Mutating a nanobody against ribosomal protein L9

The surface this nanobody covers is a patchwork of loops, strands and the end of a helix, rich in lysine and arginine. It belongs to 50S ribosomal protein L9 from Anaerolineae, and the sequence may represent just one domain. All structures and binding effects described here are predicted, not measured.

Target: MRGIRVTKESRKIDVVLVAARYTSKGDRVRVAKGYVRRGPIWGDLMLLPRKDLVERLKSGERIVVGEHAEVPGSFHTVAKVRLDEGRGGEKLVADGKDGVGDELGLPLY

Starting nanobody: QVQLVESGGGLVQPGGSLRLSCVASGFTDDDYVMNWFRQAPGKEREFVAGVDSDLDVTYYADSVKGRFTVSRDDAKNTVYLQMNSLKPEDTGVYYCKRKDYDRDEFLWGQGTQVTVSS

Predicted structure:
């Protein structure tokens, strides 16, 4: 998806996550794989540590869990990502999911 | 033209309360993320609280949890920050921030001063 134009379907999305790696306990996202919007184009696939995802959400960026669509630069949005309050602090959760810790429903990589 | 205007700041004693307003105009999007930031003299702007109107969720910095509440009145295009149990360390200029997706840019208001002093 590098260098490919952001489509109208994706115009309100700042970050698309496509895979994740969790801590050994499986309760926290360690790092995700995704694409970050760079103006009218998507940047290269990159690694986004958990801390960066939290900071982006708090900065006002919209993060989604997504899958590649048929048109390059377009994504099928599976869910929006939010922060929820948990017993151990904030957790990253895809909308419509719930869990003890982070729960994005992303494929492992 | 898109615009964000904060109001409601002032001088208050420790333990007091203030309610800030952020009025948005000119935006074409029907959903939004709106964040409150603050900046003390000589420091960087720091996140305080925010709301995602589509998910209907709010976020808070650890330093303000339990004391500050974000609410909204979409009929008035306004987001509020209710600040209770104010402390001297809450002193600063408070800004609201929102993305304009038509222009692909974040906009900031001009800010409203909050001073907490005995």
């Amino acid at each position: 998806m590098r260098g490919i134009r952001v489509t109208k379907e994706s115009r309100k999305i700042d970050v698309v996550l496509v895979a994740a790696r969790y801590t050994s306990k499986g309760d926290r996202v360690r790092v995700a794989k995704g694409y970050v919007r760079r103006g009218p184009i998507w940047g290269d696939l990159m690694l986004l540590p958990r801390k960066d995802l939290v900071e982006r959400l708090k900065s006002g960026e919209r993060i989604v869990v997504g899958e590649h669509a048929e048109v390059p630069g377009s994504f099928h949005t599976v869910a929006k990502v939010r922060l929820d309050e948990g017993r151990g602090g904030e957790k990253l959760v895809a909308d419509g999911k719930d869990g003890v810790g982070d729960e994005l429903g992303l494929p492992l990589y | 033209q898109v615009q964000l205007v904060e109001s409601g700041g002032g001088l208050v004693q420790p333990g007091g309360s203030l309610r800030l307003s952020c009025v948005a105009s000119g935006f074409t999007d029907d959903d939004y993320v709106m964040n409150w930031f603050r900046q003390a003299p000589g420091k960087e702007r720091e996140f305080v609280a925010g709301v995602d109107s589509d998910l209907d969720v709010t976020y808070y910095a650890d330093s303000v949890k339990g004391r500050f509440t974000v609410s909204r009145d979409d009929a008035k295009n306004t987001v509020y920050l209710q600040m209770n149990s104010l402390k001297p360390e809450d002193t600063g200029v408070y800004y609201c921030k929102r993305k304009d997706y038509d222009r692909d840019e974040f906009l900031w208001g001009q800010g409203t001063q909050v001073t907490v002093s005995s």

Numbering runs sequentially along each chain, not by an antibody scheme. Mutations are always in the binder, whose variable loops are CDR1, CDR2 and CDR3. Each trial is made from and compared with the reference, the best design so far.

1. What does D104E in CDR3 do? Prediction: affinity is essentially unchanged, and the reference stays. Aspartate only grazes target R37 and G39. The longer glutamate forms a salt bridge with R37 and rests against G39, but an added charge pair need not bring a net gain.

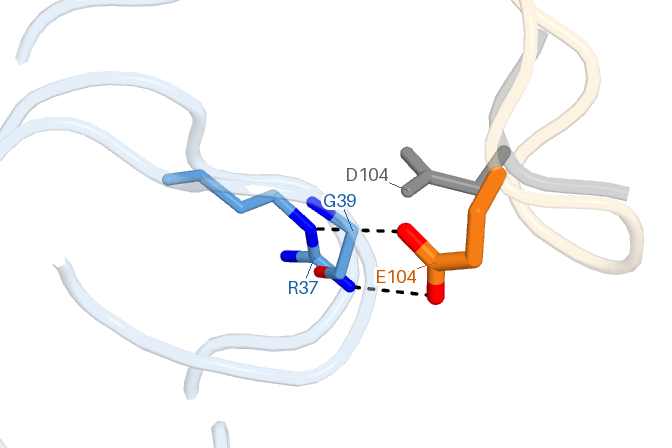
D104E beside target R37 and G39, with the old side chain gray, the new one orange and the target's residues blue. In every panel, a dashed line is a polar contact in that particular model; the discussion ignores those that don't recur across predictions.

2. What about N35P in CDR1 with D104P in CDR3? Prediction: the calculation favors the pair, which becomes the reference. Position 35 trades a hydrogen bond to the target K58 backbone for packing on G60, while P104 settles against target R37 and G39. Binder K97 gains a hydrogen bond to target S59. Either proline may help by fitting closely or stiffening the chain.

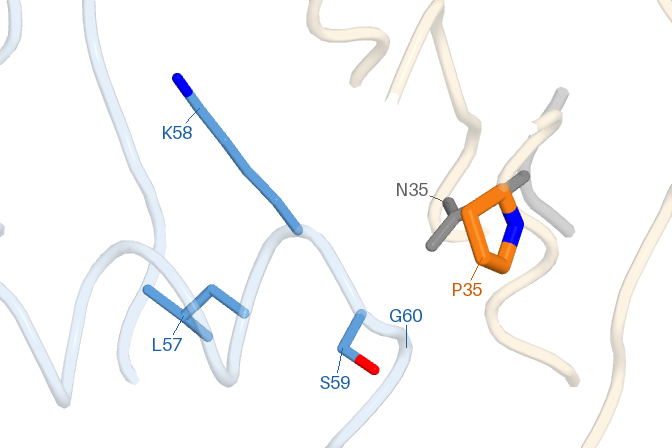
N35P beside target L57, K58, S59 and G60.

3. How do D29N in CDR1 and Y59Q in CDR2 fare? Prediction: affinity decreases sharply, and the variant cannot be placed reliably. Asparagine lacks the charge that D29 pairs with target R11 and K12, whereas Y59 only brushes target L57. The lost charge is a plausible but untested cause.

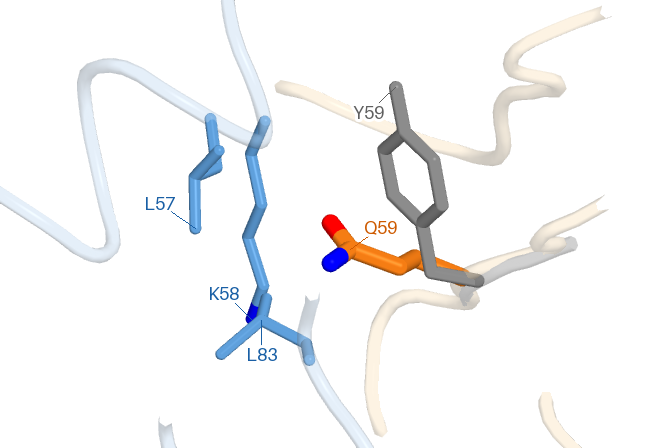
Y59Q, overlaid on the earlier pose, near target L57, K58 and L83.

4. What follows from F106L in CDR3? Prediction: binding is greatly impaired. Phenylalanine lies across target S59, G60 and E61, but leucine keeps no stable contact. Binder D29 and D31 each lose a salt bridge, and K97 its hydrogen bond, suggesting that the broad ring steadies the wider interface.

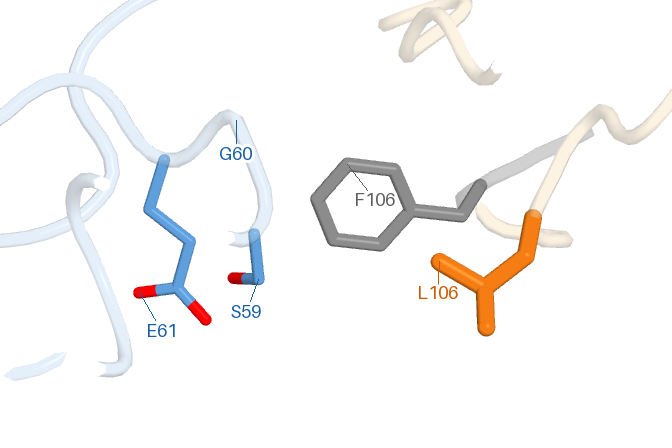
F106L beside target S59, G60 and E61.

5. What is the effect of L55M in CDR2? Prediction: the calculation strongly disfavors it. Leucine rests against target K80, R82 and D95, while methionine leaves the binding position uncertain. Both are hydrophobic, so leucine's compact, branched shape may be what matters.

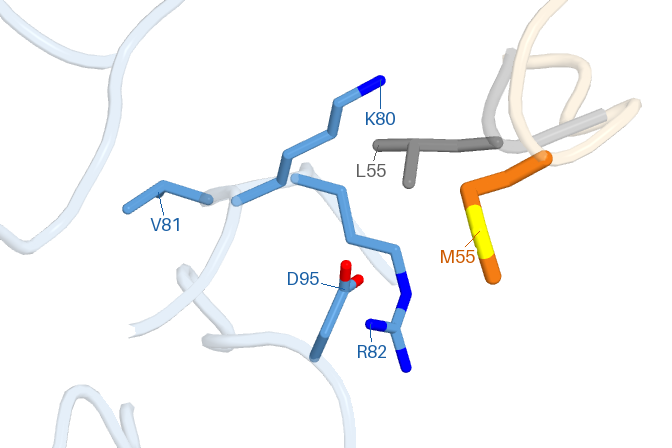
L55M beside target K80, V81, R82 and D95.

6. What happens with Y59D in CDR2 and K99H in CDR3? Prediction: affinity falls steeply, with no dependable model of the complex. Y59 makes little contact, but K99 forms a salt bridge with target D14. Shorter and mostly neutral, histidine is probably a poor substitute, though its share of the loss is unknown.

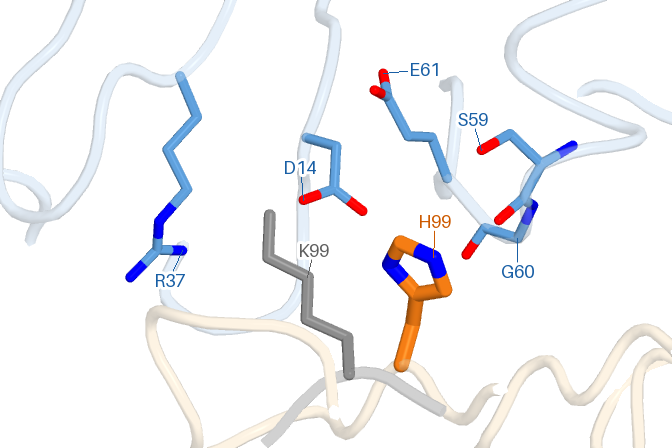
K99H, overlaid on the earlier pose, near target D14, R37 and E61.

7. How does Y32E in CDR1 affect binding? Prediction: it is severely impaired, and no clear binding position emerges. Tyrosine only skims target R62, so its contacts do not explain the loss.

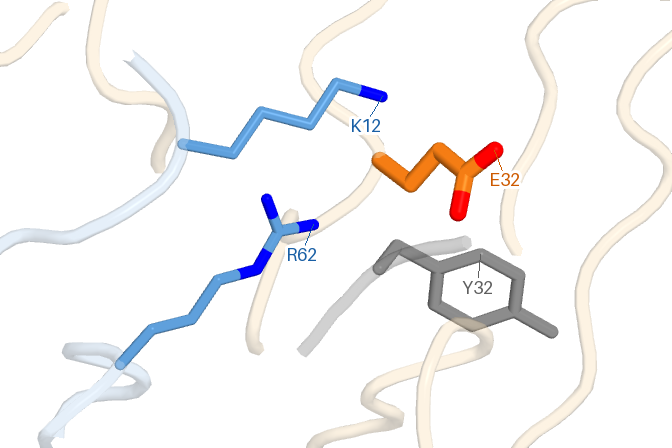
Y32E near target K12 and R62.

8. What comes of V33P in CDR1 with D54Y in CDR2? Prediction: affinity increases, and both mutations enter the reference. P33 keeps valine's contact with target G60 and adds R62. Position 54 gives up a salt bridge with target K80 to lie against R62 and K80, with a backbone hydrogen bond to K80. The ring may suit the long hydrocarbon stems of these basic residues. The binder also shifts: its Y32 now hydrogen-bonds to target D14 and its D52 pairs with target R62, while D29 loses its bridge to target R11. Neither mutation can be credited alone.

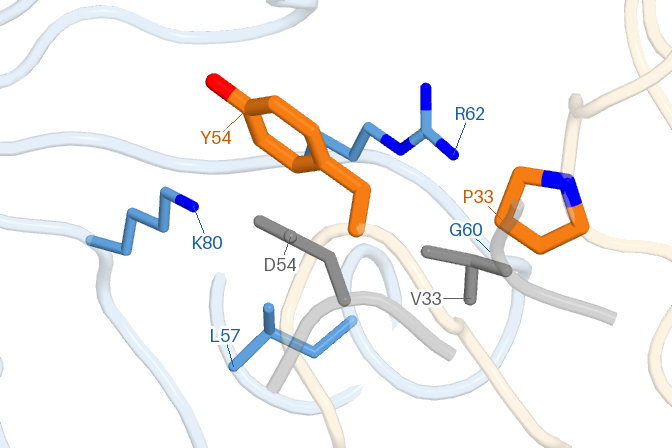
D54Y and V33P beside target L57, G60, R62 and K80.

9. What about P35F in CDR1 with D100S in CDR3? Prediction: the pair is heavily disfavored and cannot be positioned with confidence. P35 sits against target S59 and G60, while D100 hardly reaches target R37. Phenylalanine may be too bulky for proline's place.

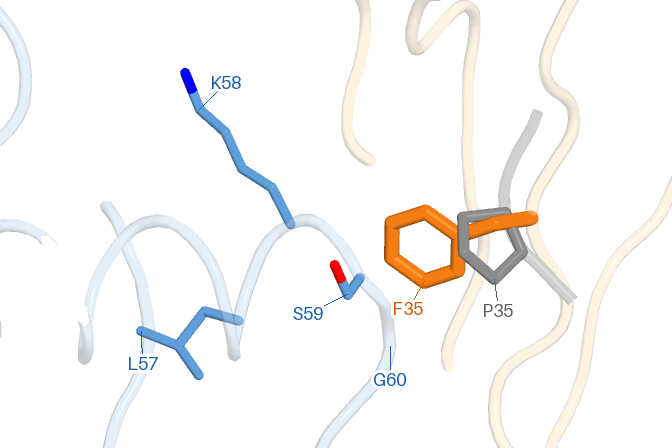
P35F beside target L57, K58, S59 and G60.

10. What does D52E in CDR2 do? Prediction: affinity decreases. Glutamate keeps the salt bridge with target R62 but loses aspartate's packing there. Binder P33 also loses contact with target R62, and P35 with target G60, so the extra length may push the surfaces apart.

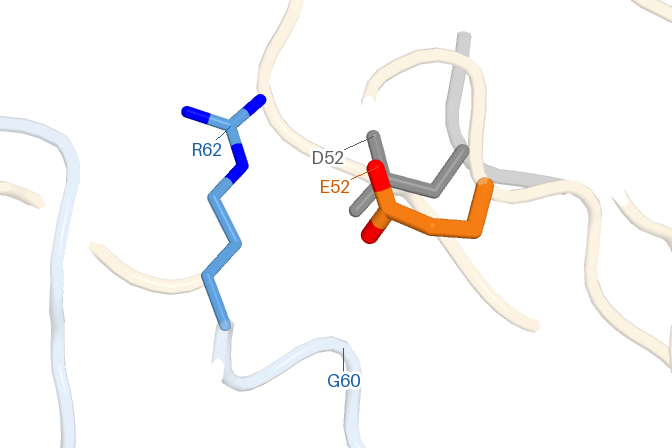
D52E beside target G60 and R62.

11. How does Y101F in CDR3 fare? Prediction: binding improves, making this the new reference. The ring keeps its packing on target R11 and R37, and the backbone hydrogen bond to R37 remains. It leaves target K12 for V6 and P40, nonpolar neighbors that probably suit a ring without a hydroxyl. Binder Y54 also gains contact with target I13.

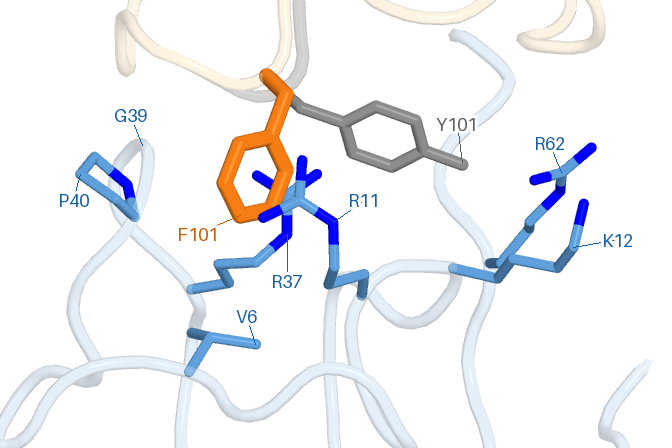
Y101F beside target V6, R11, K12, R37 and P40.

12. What follows from Y32V in CDR1 with F101E in CDR3? Prediction: affinity drops greatly. Valine loses tyrosine's hydrogen bond and packing with target D14. E101 gains a salt bridge with target R11 but gives up the ring's packing on V6, R11, R37 and P40. The charge pair apparently cannot offset these combined losses.

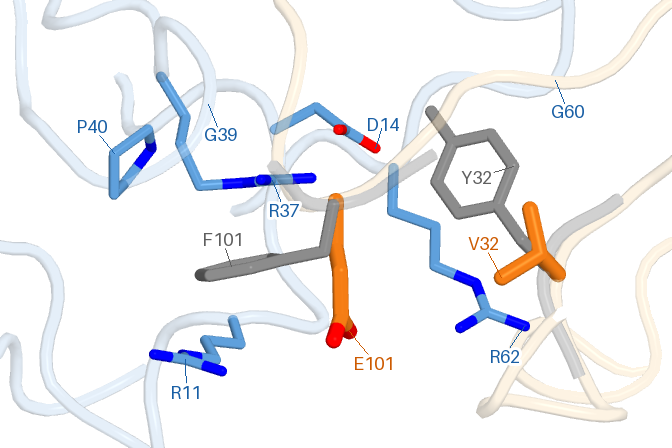
F101E and Y32V near target R11, D14, R37, P40 and R62.

13. What happens with Y59L in CDR2 and D102L in CDR3? Prediction: affinity stays about level, and the reference is kept. Y59 by now packs against target L83 and hydrogen-bonds to its backbone. Leucine retains only the packing, suggesting that the bond is dispensable. Either residue at 102 makes only glancing contact with target G39 and P40.

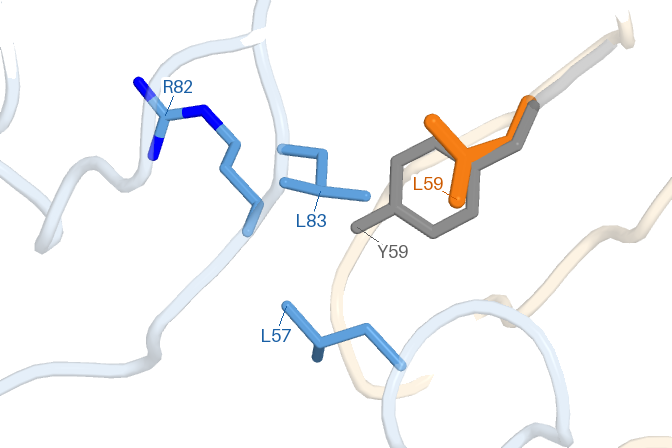
Y59L near target L57, R82 and L83.

14. What is the effect of D31R in CDR1 with L55S in CDR2? Prediction: the calculation disfavors them. D31 forms salt bridges with target K12 and R62, whereas arginine, positive like both, finds no lasting partner. Serine loses leucine's packing on target R62 and K80, and binder D52 loses its bridge to R62. Charge reversal and lost bulk may both contribute.

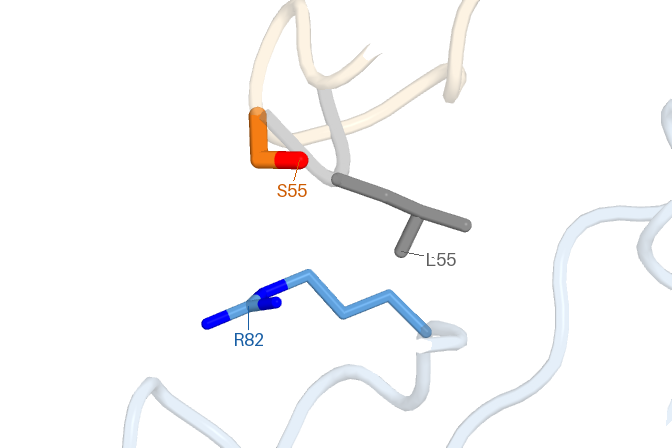
L55S near target R82, with the old binder overlaid on the new pose.

15. What about P35H in CDR1 with R103N in CDR3? Prediction: binding is badly impaired, and the binder's placement becomes uncertain. R103 only grazes target G39, so suspicion falls on crowding where P35 meets target S59 and G60. As in trial 9, however, the larger ring is not tested alone.

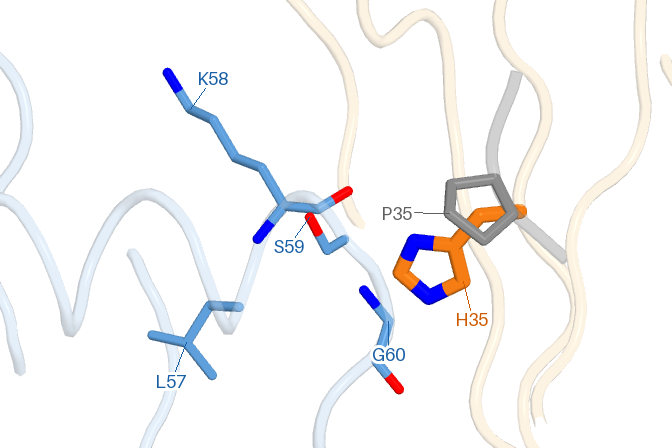
P35H beside target L57, K58, S59 and G60.

16. How do D31V and P33T, both in CDR1, fare? Prediction: affinity decreases markedly, and no trustworthy arrangement is found. Valine cannot make aspartate's salt bridges with target K12 and R62, and threonine replaces a proline fitted against target G60 and R62. Either change could be responsible.

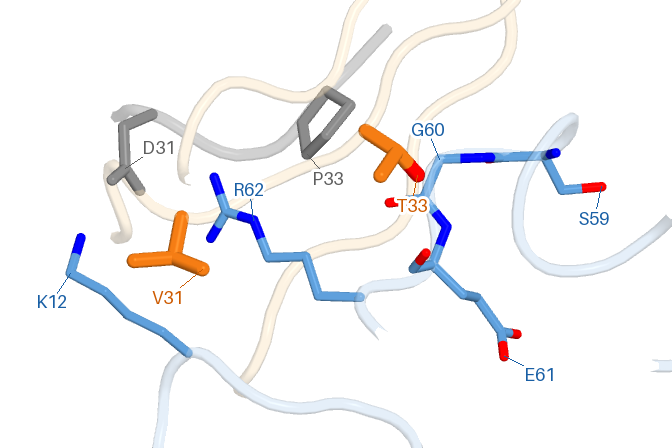
D31V and P33T, overlaid on the earlier pose, near target K12, G60 and R62.

17. What comes of Y32F in CDR1 with F101H in CDR3? Prediction: binding is impaired. Without the hydroxyl, position 32 loses its hydrogen bond to target D14. H101 touches target R11 and hydrogen-bonds to its backbone, but leaves V6, R37 and P40. This fits a preference for a polar tip at 32 and a nonpolar ring at 101.

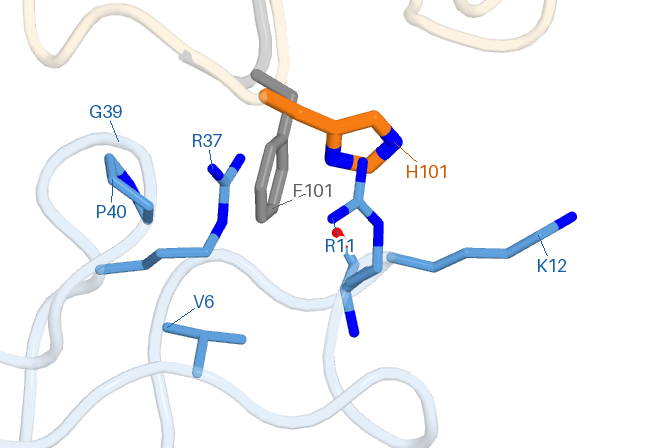
F101H near target V6, R11, R37 and P40.

18. What do K97S and F101E, both in CDR3, do? Prediction: the pair is strongly disfavored. Serine seems too short to keep lysine's hydrogen bond and packing with target S59. E101 retains only the backbone hydrogen bond to target R37. Binder D31 and D52 also lose salt bridges, and new contacts elsewhere do not compensate.

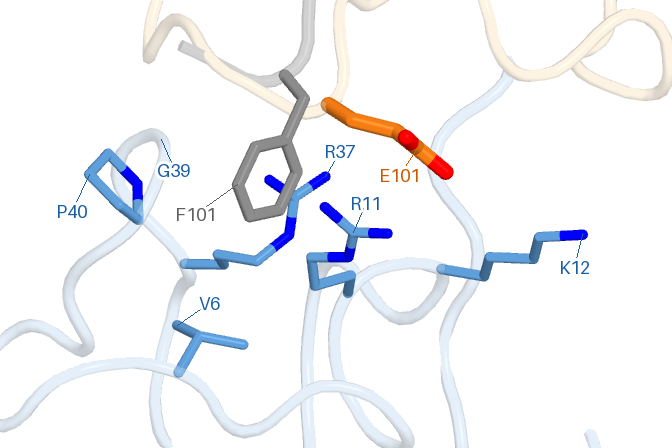
F101E near target V6, R11, R37 and P40.

19. What happens with Y59E in CDR2 and K97S in CDR3? Prediction: affinity falls a long way. E59 still touches target L83 but loses the backbone hydrogen bond, and S97 again fails to hold target S59. Trial 13 tolerates losing that backbone bond, which points toward K97S or the new negative charge.

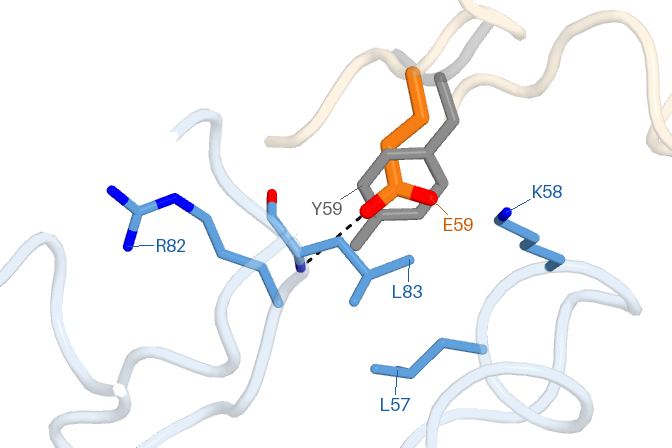
Y59E near target L57, K58, R82 and L83.

The best design overall comes from trial 11 and carries V33P, N35P, D54Y, Y101F and D104P. Its predicted binding is far better than the starting nanobody's, and its interface is modelled with confidence.

Final nanobody: QVQLVESGGGLVQPGGSLRLSCVASGFTDDDYPMPWFRQAPGKEREFVAGVDSYLDVTYYADSVKGRFTVSRDDAKNTVYLQMNSLKPEDTGVYYCKRKDFDRPEFLWGQGTQVTVSS

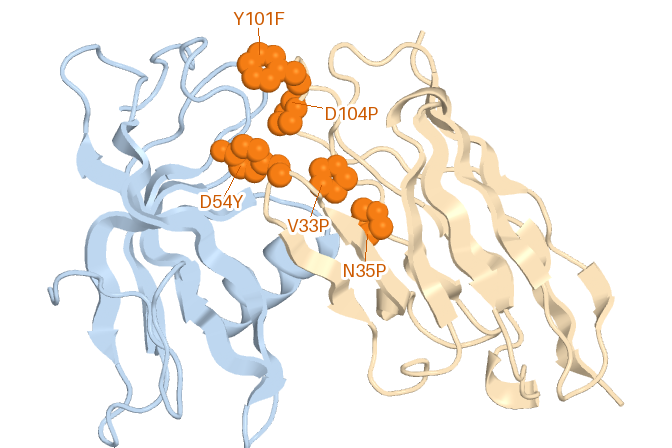
The final complex, with the target pale blue, the binder pale orange and side chains that differ from the start as orange spheres.

What does this target want from a binder? The predictions favor close packing supported by well-placed charges. Among the binder's rings, F101 meets target V6, R11, R37 and P40, F106 covers target S59 and E61, and Y54 lies along target K12, I13, R62 and K80. Branched L55 also rests on R62 and K80, while compact prolines at 33 and 35 fit around target G60.

The favored polar partners are binder D31 for target K12 and R62, the short D52 for target R62, Y32 and K99 for target D14, and K97 for target S59. Several of these preferences rest on paired mutations and are less certain. Binder positions 59 and 102 together tolerate leucine, and 104 accepts aspartate, glutamate or proline.

The calculations argue against bulky rings at 35, polar side chains at 101, a smaller one at 106, a longer acid at 52, and replacing Y32 or L55. Although this surface is basic, none of the trials that introduce an acidic residue is predicted to improve binding.